A tryptophan sits in a loop of a phosphopantetheinyl transferase from Phenylobacterium, just after an aspartate and an arginine. Nearby run strands rich in small and branched hydrophobic residues, flanked by a helix. This surface is the target for a 70-residue minibinder.

Target sequence: MAHAALRSVLAGYLTRPPSEVTFVVNDWGKLSVPGGPYFSLAHSDDLAVIAVDPEREVGIDLETGSIGLTRDEVTHVLSPDELADPRERDLAQADLLRLWVRKEAILKSLGKGVAYDPQRVTVGFHSVDFDRWREVSTVDDGARHNFHMLDIRMEGVTCAVARRDHPLTRGSIALRSWSPTSQAF

Starting binder: MKAIFIFNAKRDTIIILYEGVVKVYLRDIDDETYLVVLEPGRVRIYRIDEDGEEELVEEIEADEVEIEVN

Predicted starting complex, target first:
């Protein structure tokens, strides 16, 4: 379901049938479409989110409800700086989940997938401030990476998106019928 | 399956694919807060005041709805 929807969305950006959308996978497990926009997909239970950016690398991740992550599983993905931070010991389960989701989104915005070592990236400990992009920096392979991170406010869902560029300008909300890019061919 | 998108629709698109009820909070340029309730076949939008009171401002019966932040 989620991958079929992703093809339909990308087909619209590429002006081609969904069956002609070809994915490639990099050394770190991240999917891309040559000549297409940057994108990221995450899903949990019966919910999926897709982020698309025609100009910049983007990452999105989500988790619904309380998942079965143990503290040991989460701490195995923390950077040395995060592990040394005294705030790590006082985090509640919900805070650990948000750190995990934020880290996954940021890794994806760096072009990394599941094969990349998350301990190499420091996200840090941030309060929740929905609808406000935050500047985040990390060093990876000797290079500094700057991106903006947003916690998306969804009830019962921990969700974050990250982009490798300046913050978006907020706009007016407009309502209209959704028109999927996957029209019948 | 239903979908919406949120944030600066000219450059970025966030699409939500759902089967049950999803609640998303959005804030526009005037810092007004909206609650979007996604249900099978229906989308409702409420304005949320500073006291947390909800005022229904839009209801659409449709299989698919697009919400654009301009």
């Amino acid at each position: 379901m989620a991958h079929a929807a992703l093809r339909s969305v990308l087909a619209g950006y590429l002006t081609r049938p969904p069956s002609e959308v070809t994915f490639v996978v990099n050394d770190w497990g991240k999917l891309s479409v040559p000549g297409g926009p940057y994108f990221s997909l995450a899903h949990s239970d019966d919910l999926a989110v897709i982020a698309v950016d025609p100009e910049r690398e983007v990452g999105i991740d989500l988790e619904t409800g309380s998942i079965g992550l143990t503290r040991d599983e989460v701490t195995h993905v923390l950077s040395p700086d995060e592990l040394a931070d005294p705030r790590e010991r006082d985090l509640a389960q919900a805070d650990l989940l948000r750190l995990w989701v934020r880290k996954e989104a940021i890794l994806k915005s760096l072009g990394k997938g599941v094969a990349y070592d998350p301990q190499r990236v420091t996200v840090g400990f941030h309060s929740v401030d929905f609808d406000r992009w935050r500047e985040v920096s990390t060093v990876d392979d000797g290079a500094r990476h700057n991106f903006h991170m947003l916690d998306i406010r969804m009830e019962g869902v921990t969700c974050a998106v990250a982009r490798r560029d300046h913050p978006l300008t907020r706009g007016s909300i407009a309502l209209r019928s959704w028109s999927p890019t996957s029209q019948a061919f | 399956m239903k979908a919406i998108f949120i944030f600066n629709a000219k450059r970025d698109t966030i699409i939500i694919l759902y089967e049950g009820v999803v609640k998303v909070y959005l804030r526009d340029i005037d810092d007004e807060t909206y609650l979007v309730v996604l249900e099978p076949g229906r989308v409702r939008i409420y304005r949320i005041d500073e006291d947390g009171e909800e005022e229904l401002v839009e209801e659409i019966e449709a299989d698919e709805v697009e919400i654009e932040v301009n």

Nothing here is measured: every structure and every effect on binding comes from computation.

At the start, the binder's second strand pairs backbone to backbone with the target's A48, I50 and V52, and its third strand pairs with the target's R153 and E155. The binder's tail lies along target residues G171 to P180. Each step makes one or more swaps in the best design so far and is compared with it.

We begin with R27→S in the binder's third strand. The arginine rests against the target's D131, close to the like charges of target R132 and R170. The swap leaves a binder predicted to be stronger. Serine hydrogen-bonds to D131, and relief from repulsion may help in this pose, though contacts elsewhere also change. S27 is carried forward.

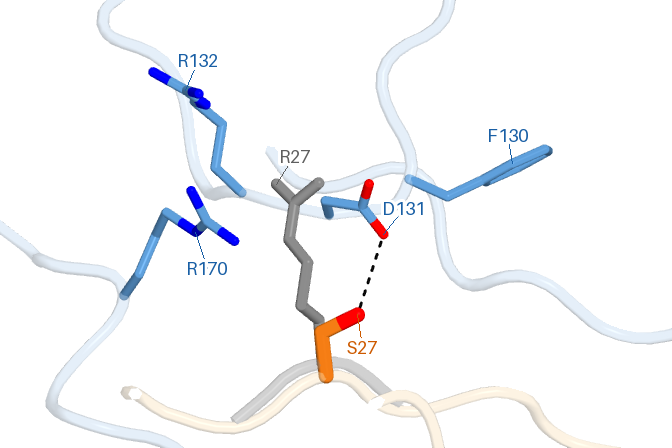
R27→S beside target D131, R132 and R170, with the old side chain gray, the new one orange and the target's residues blue. These views use one predicted model apiece and draw its polar contacts as dashes; the description keeps to bonds found in a majority of the models.

The next step is R11→G, at a binder loop residue that forms a salt bridge with the target's E55. The model's output is severely impaired binding, with no reliable placement of the binder. Glycine gives up the bridge and loosens the backbone, which this version of the binder apparently cannot afford. R11 stays.

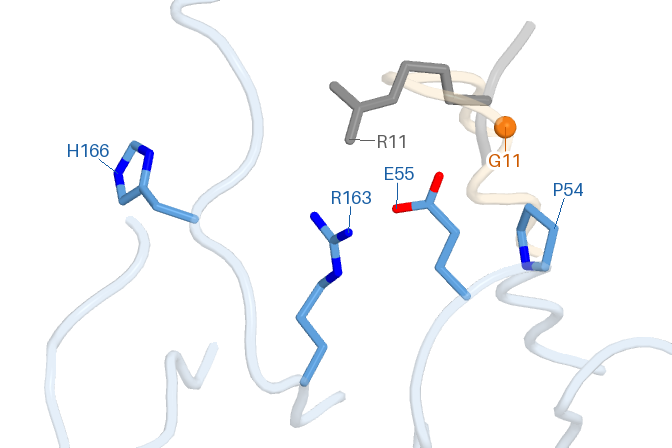
R11→G with target E55, R163 and H166.

Now take E19→D. This binder loop glutamate lies against the target's D46, another negative charge. In the variant, the predicted interaction is weakened. The binder shifts, D19 meets the target's I173, and binder I29 and I60 lose their contacts. Shortening the side chain seems to disturb how the binder sits, so E19 is retained.

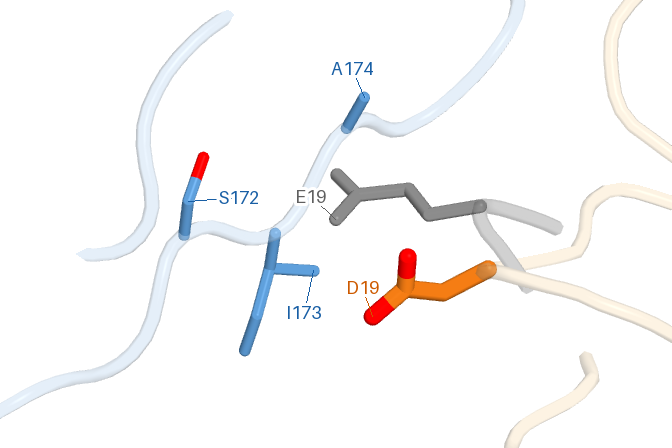
E19→D near target S172, I173 and A174, with the old binder laid onto the new pose.

The following step combines R11→F, I29→V, E61→Q and E64→I. Binder R11 bridges to target E55, I29 rests on target G171, E64 grazes target S182, and E61 has no lasting partner. Together they leave a much weaker binder in the prediction, without a dependable pose, and are dropped. Losing the E55 bridge is again a suspect, although the other swaps could contribute.

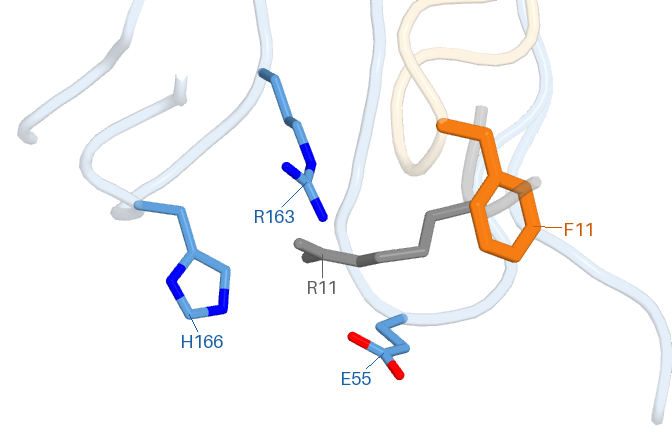
R11→F with target E55, R163 and H166.

Next come I6→T, R11→G, D12→V and S27→R. Binder I6 is not in steady contact, R11 bridges to target E55, and S27 hydrogen-bonds to target D131. D12, in the second strand, forms a salt bridge with the target's R163 but sits near the negative D53. The model reports greatly improved binding, and all four swaps are carried forward.

The pose shifts, and V12 nestles against the target's A51, D53, W133 and R163. Binder K10 now lies on W133 and makes a backbone hydrogen bond to R163, while the restored R27 forms a salt bridge with D131. G11 only brushes the target, and T6 has no steady partner. Valine suits a strand, sheds the repulsion from D53 and offers a nonpolar surface to the tryptophan, so it plausibly matters, but no swap is isolated here. Notice that R11→G was damaging alone and that R27→S was helpful earlier: a swap's value can depend on its neighbors and on the pose.

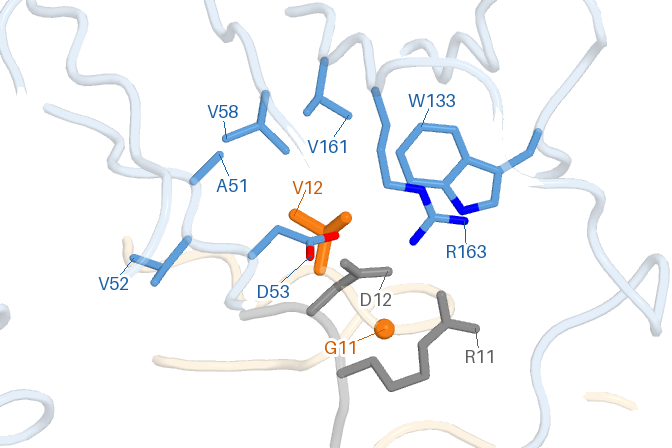
D12→V and R11→G among target A51, V52, D53, W133 and R163.

From this design we try I4→Y, R27→Y, Y34→I and E66→S. Of these binder residues only R27 steadily engages the target, through D131. The variant's modelled interaction is weaker, and it is set aside. Y27 still lies on D131 and hydrogen-bonds to target R153, but the salt bridge is gone and binder V12 leaves target A51. Either loss could contribute.

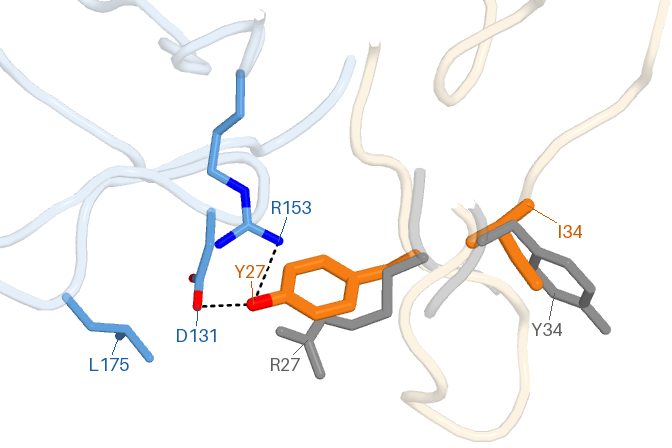
R27→Y and Y34→I with target D131, R153 and L175.

Consider A9→L, K10→R, I14→L and K23→G. Binder A9 makes a backbone hydrogen bond to target W133, and K10 touches W133 and R163. I14 sits on the target's A51 and I152, and K23 forms a salt bridge with its E155. These swaps leave a binder expected to be far weaker, and none is kept. In a shifted pose, R10 retains lysine's contacts, but L9 loses the hydrogen bond, L14 trades A51 for V49, and G23 keeps only the backbone pairing. Crowding near the tryptophan and the missing salt bridge are both plausible costs.

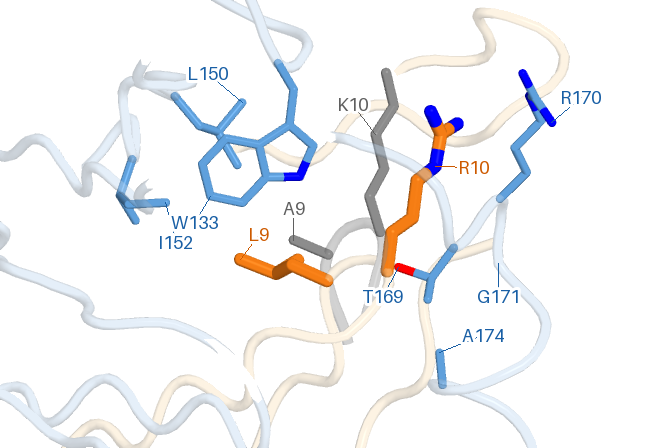
K10→R and A9→L with target W133, L150 and I152.

Another step brings T6→V, I16→F, E64→Y and E68→D. Binder I16 lightly touches the target's L47, A48, V49 and M154, while the others have no steady contact. The computed result is sharply impaired binding, so the set is discarded. F16 settles on V49 and M154, but binder V12 and I14 both lose target A51. The bulky ring may prop the paired strands apart.

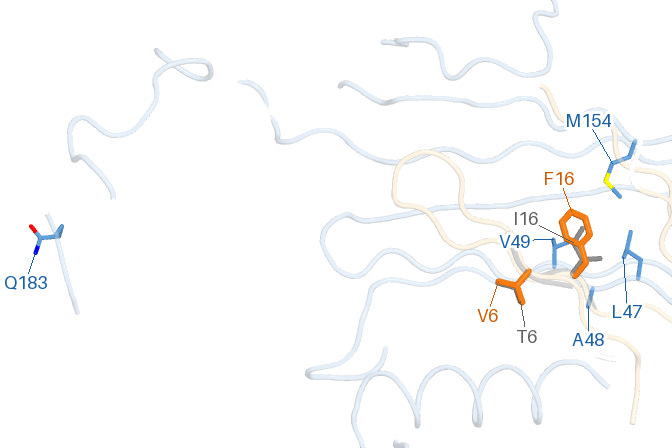
I16→F and T6→V with target L47, A48, V49 and M154.

With Y25→H we change a third-strand residue that lies on the target's R153, pairs with its backbone and hydrogen-bonds to its E155. In this variant the predicted interaction is essentially preserved. Histidine keeps those contacts and also touches target F130, suggesting that either polar ring can serve. Without a clear gain, Y25 stays.

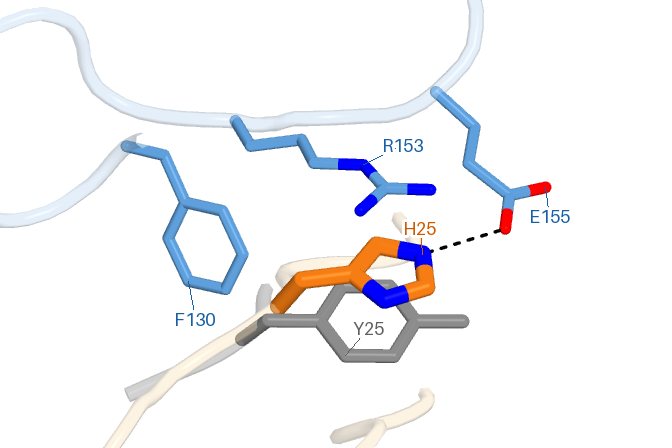
Y25→H with target F130, R153 and E155.

Next are T13→F, V24→Y, I29→W and E66→S. The binder's T13 pairs with target V52 and hydrogen-bonds to the target's Y13, and V24 rests on target M154. I29 and E66 make no steady contact. The set leaves a far weaker binder by prediction and is rejected. Y24 adds target I152 and W29 reaches target R170 to S172, yet F13 cannot make the bond to Y13, and binder V12 loses A51. New contacts at the margin apparently do not repay a disturbed center.

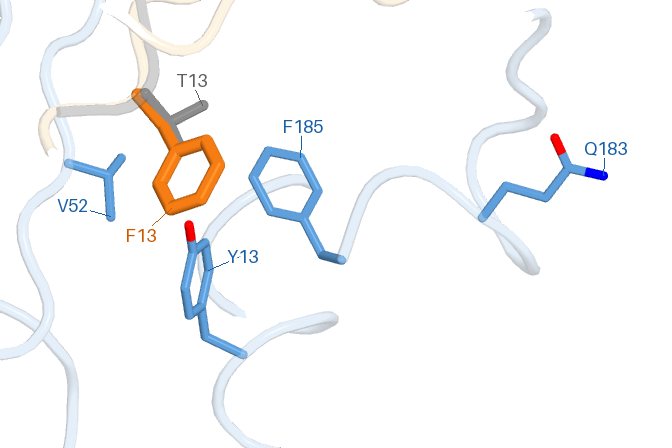
T13→F with target Y13, V52 and F185.

We then try I15→L, E64→V, E66→Y and N70→E. Binder I15 lies on the target's V9 and I50 and pairs with the I50 backbone, while the three tail residues lack regular partners. The model gives impaired binding, and the swaps are dropped. L15 keeps its contacts and, like V64, reaches target F185, but binder V12 loses A51 and E19 loses D46. Engaging the tail may pull the main interface out of place.

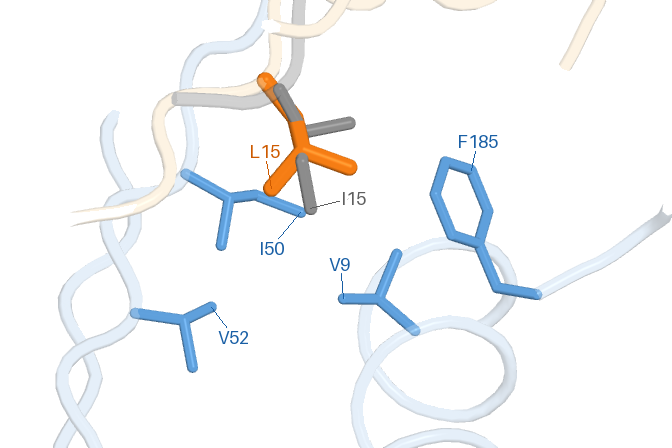
I15→L with target V9, I50, V52 and F185.

E66→L alters a residue in the binder's seventh strand that has no steady contact with the target. In the variant, the computed interaction is weakened, so E66 remains. Leucine finds no partner either, and the contacts do not explain the loss.

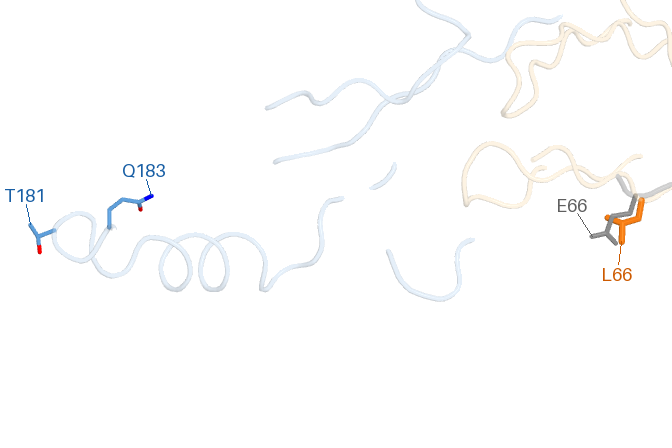
E66→L with target T181 and Q183.

Now come N8→F, I15→Y, E19→Y and V69→M. Binder N8 grazes target I173, I15 sits on V9 and I50, E19 lies against D46, and V69 has no steady partner. They leave a binder predicted to be weaker and are not adopted. Y15 adds contact with target V52 and a hydrogen bond to target Y13, Y19 stays on D46, M69 reaches I173, and F8 has no lasting contact. The added contacts give no clear reason for the decline.

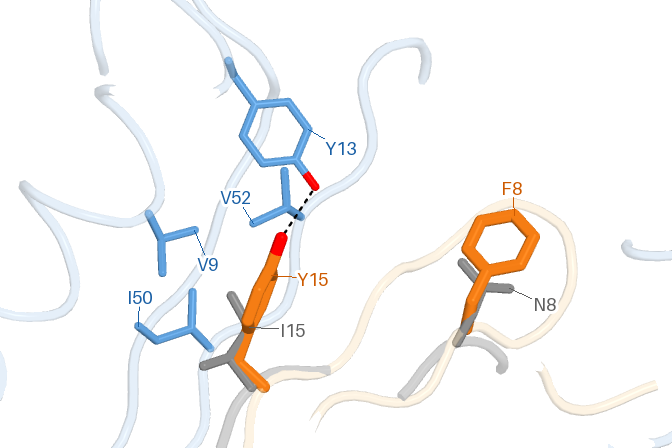
I15→Y and N8→F with target V9, Y13, I50 and V52.

The next set is G11→R, V12→L, L17→D and R27→K. Binder G11 brushes target V52, D53 and R163, V12 sits by W133, and R27 bridges to D131. L17 lies on the target's A5, A48 and I50. The model returns badly impaired binding with no trustworthy pose, and the set is discarded. Placing aspartate against that nonpolar patch is a likely cost, though it is not tested alone.

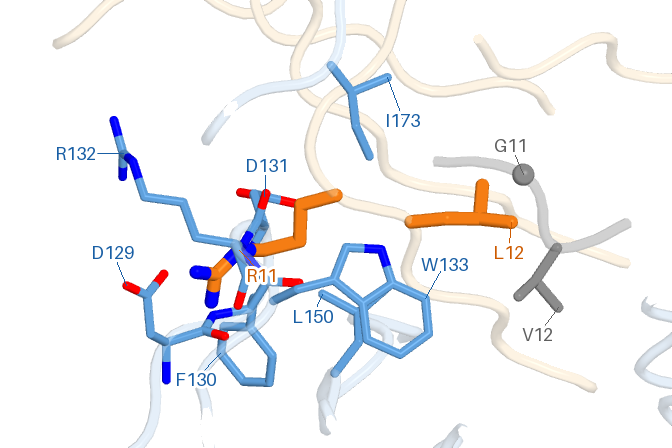
V12→L and G11→R near target D131, R132 and W133, with the variant laid onto the earlier design's pose.

I14→V trims the binder residue lying on the target's A51 and I152. The variant's predicted interaction is about the same. Valine keeps I152 but loses A51, and binder L17 no longer lies on target I50. A smaller branched side chain seems tolerable here, but I14 is retained.

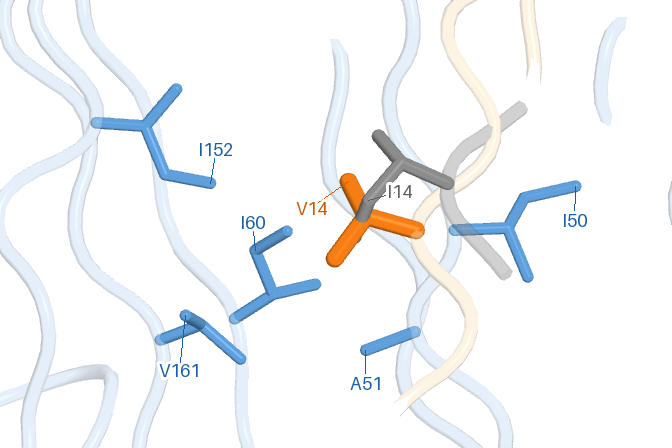
I14→V with target I50, A51 and I152.

E19→Y, tried on its own, removes the binder's negative charge beside the target's D46. It leaves a weaker binder in the model and is not kept. Tyrosine still lies on D46, and the contacts offer no explanation. It may have contributed to the earlier decline in the set that included it.

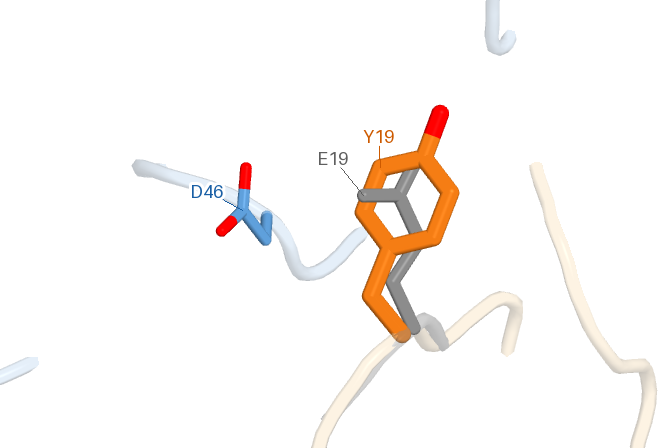
E19→Y beside target D46.

Take K2→F, A9→S, G20→P and V24→Y. Binder K2 and G20 skim target D46, A9 bonds through its backbone to W133, and V24 rests on M154. The model's output is severely impaired binding without a settled pose, so these swaps are dropped. Proline may strain the loop, and Y24 appears in another poor variant, but neither can be singled out.

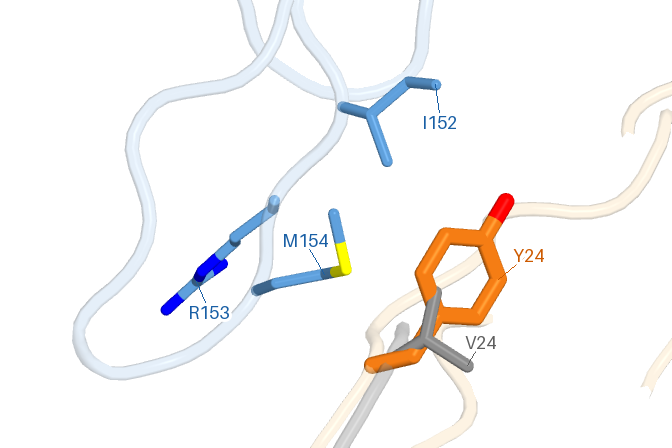
V24→Y with target I152, R153 and M154.

The best design overall is the one from the fifth step. It differs from the start by I6→T, R11→G and D12→V, with arginine back at position 27, and is predicted to bind far better, through a confidently modelled interface.

Final binder: MKAIFTFNAKGVTIIILYEGVVKVYLRDIDDETYLVVLEPGRVRIYRIDEDGEEELVEEIEADEVEIEVN

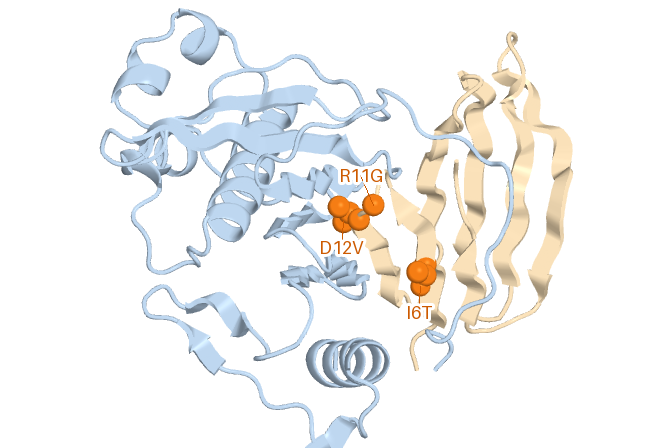
The final complex, with the target pale blue, the binder pale orange and the side chains that differ from the start as orange spheres.

For this target, the predictions favor two binder strands held by backbone pairing, one along target A48 to V52 and the other along R153 to E155. The best design has compact A9 and V12 around the target's W133, with K10 lying on the ring and glycine at 11, a residue tolerated only in the set that brought V12. Aliphatic side chains at binder positions 14, 15, 17 and 24 cover the target's nonpolar surface, with isoleucine or valine serving at 14. Binder T13 offers a hydroxyl to the target's Y13, and position 25 accepts tyrosine or histidine. In this pose, binder K23, R27 and D31 complement the charges of target E155, D131 and R132, respectively.

The predictions also favor keeping binder E19 despite its like-charged neighbor, and keeping E66 despite its lack of contacts. They discourage adding bulk along the paired strands or charge at position 17, although that evidence comes from combined swaps. Extra contacts through the tail bring no predicted gain in the sets that add them, and every variant seen to lose the contact between binder V12 and target A51 fares worse.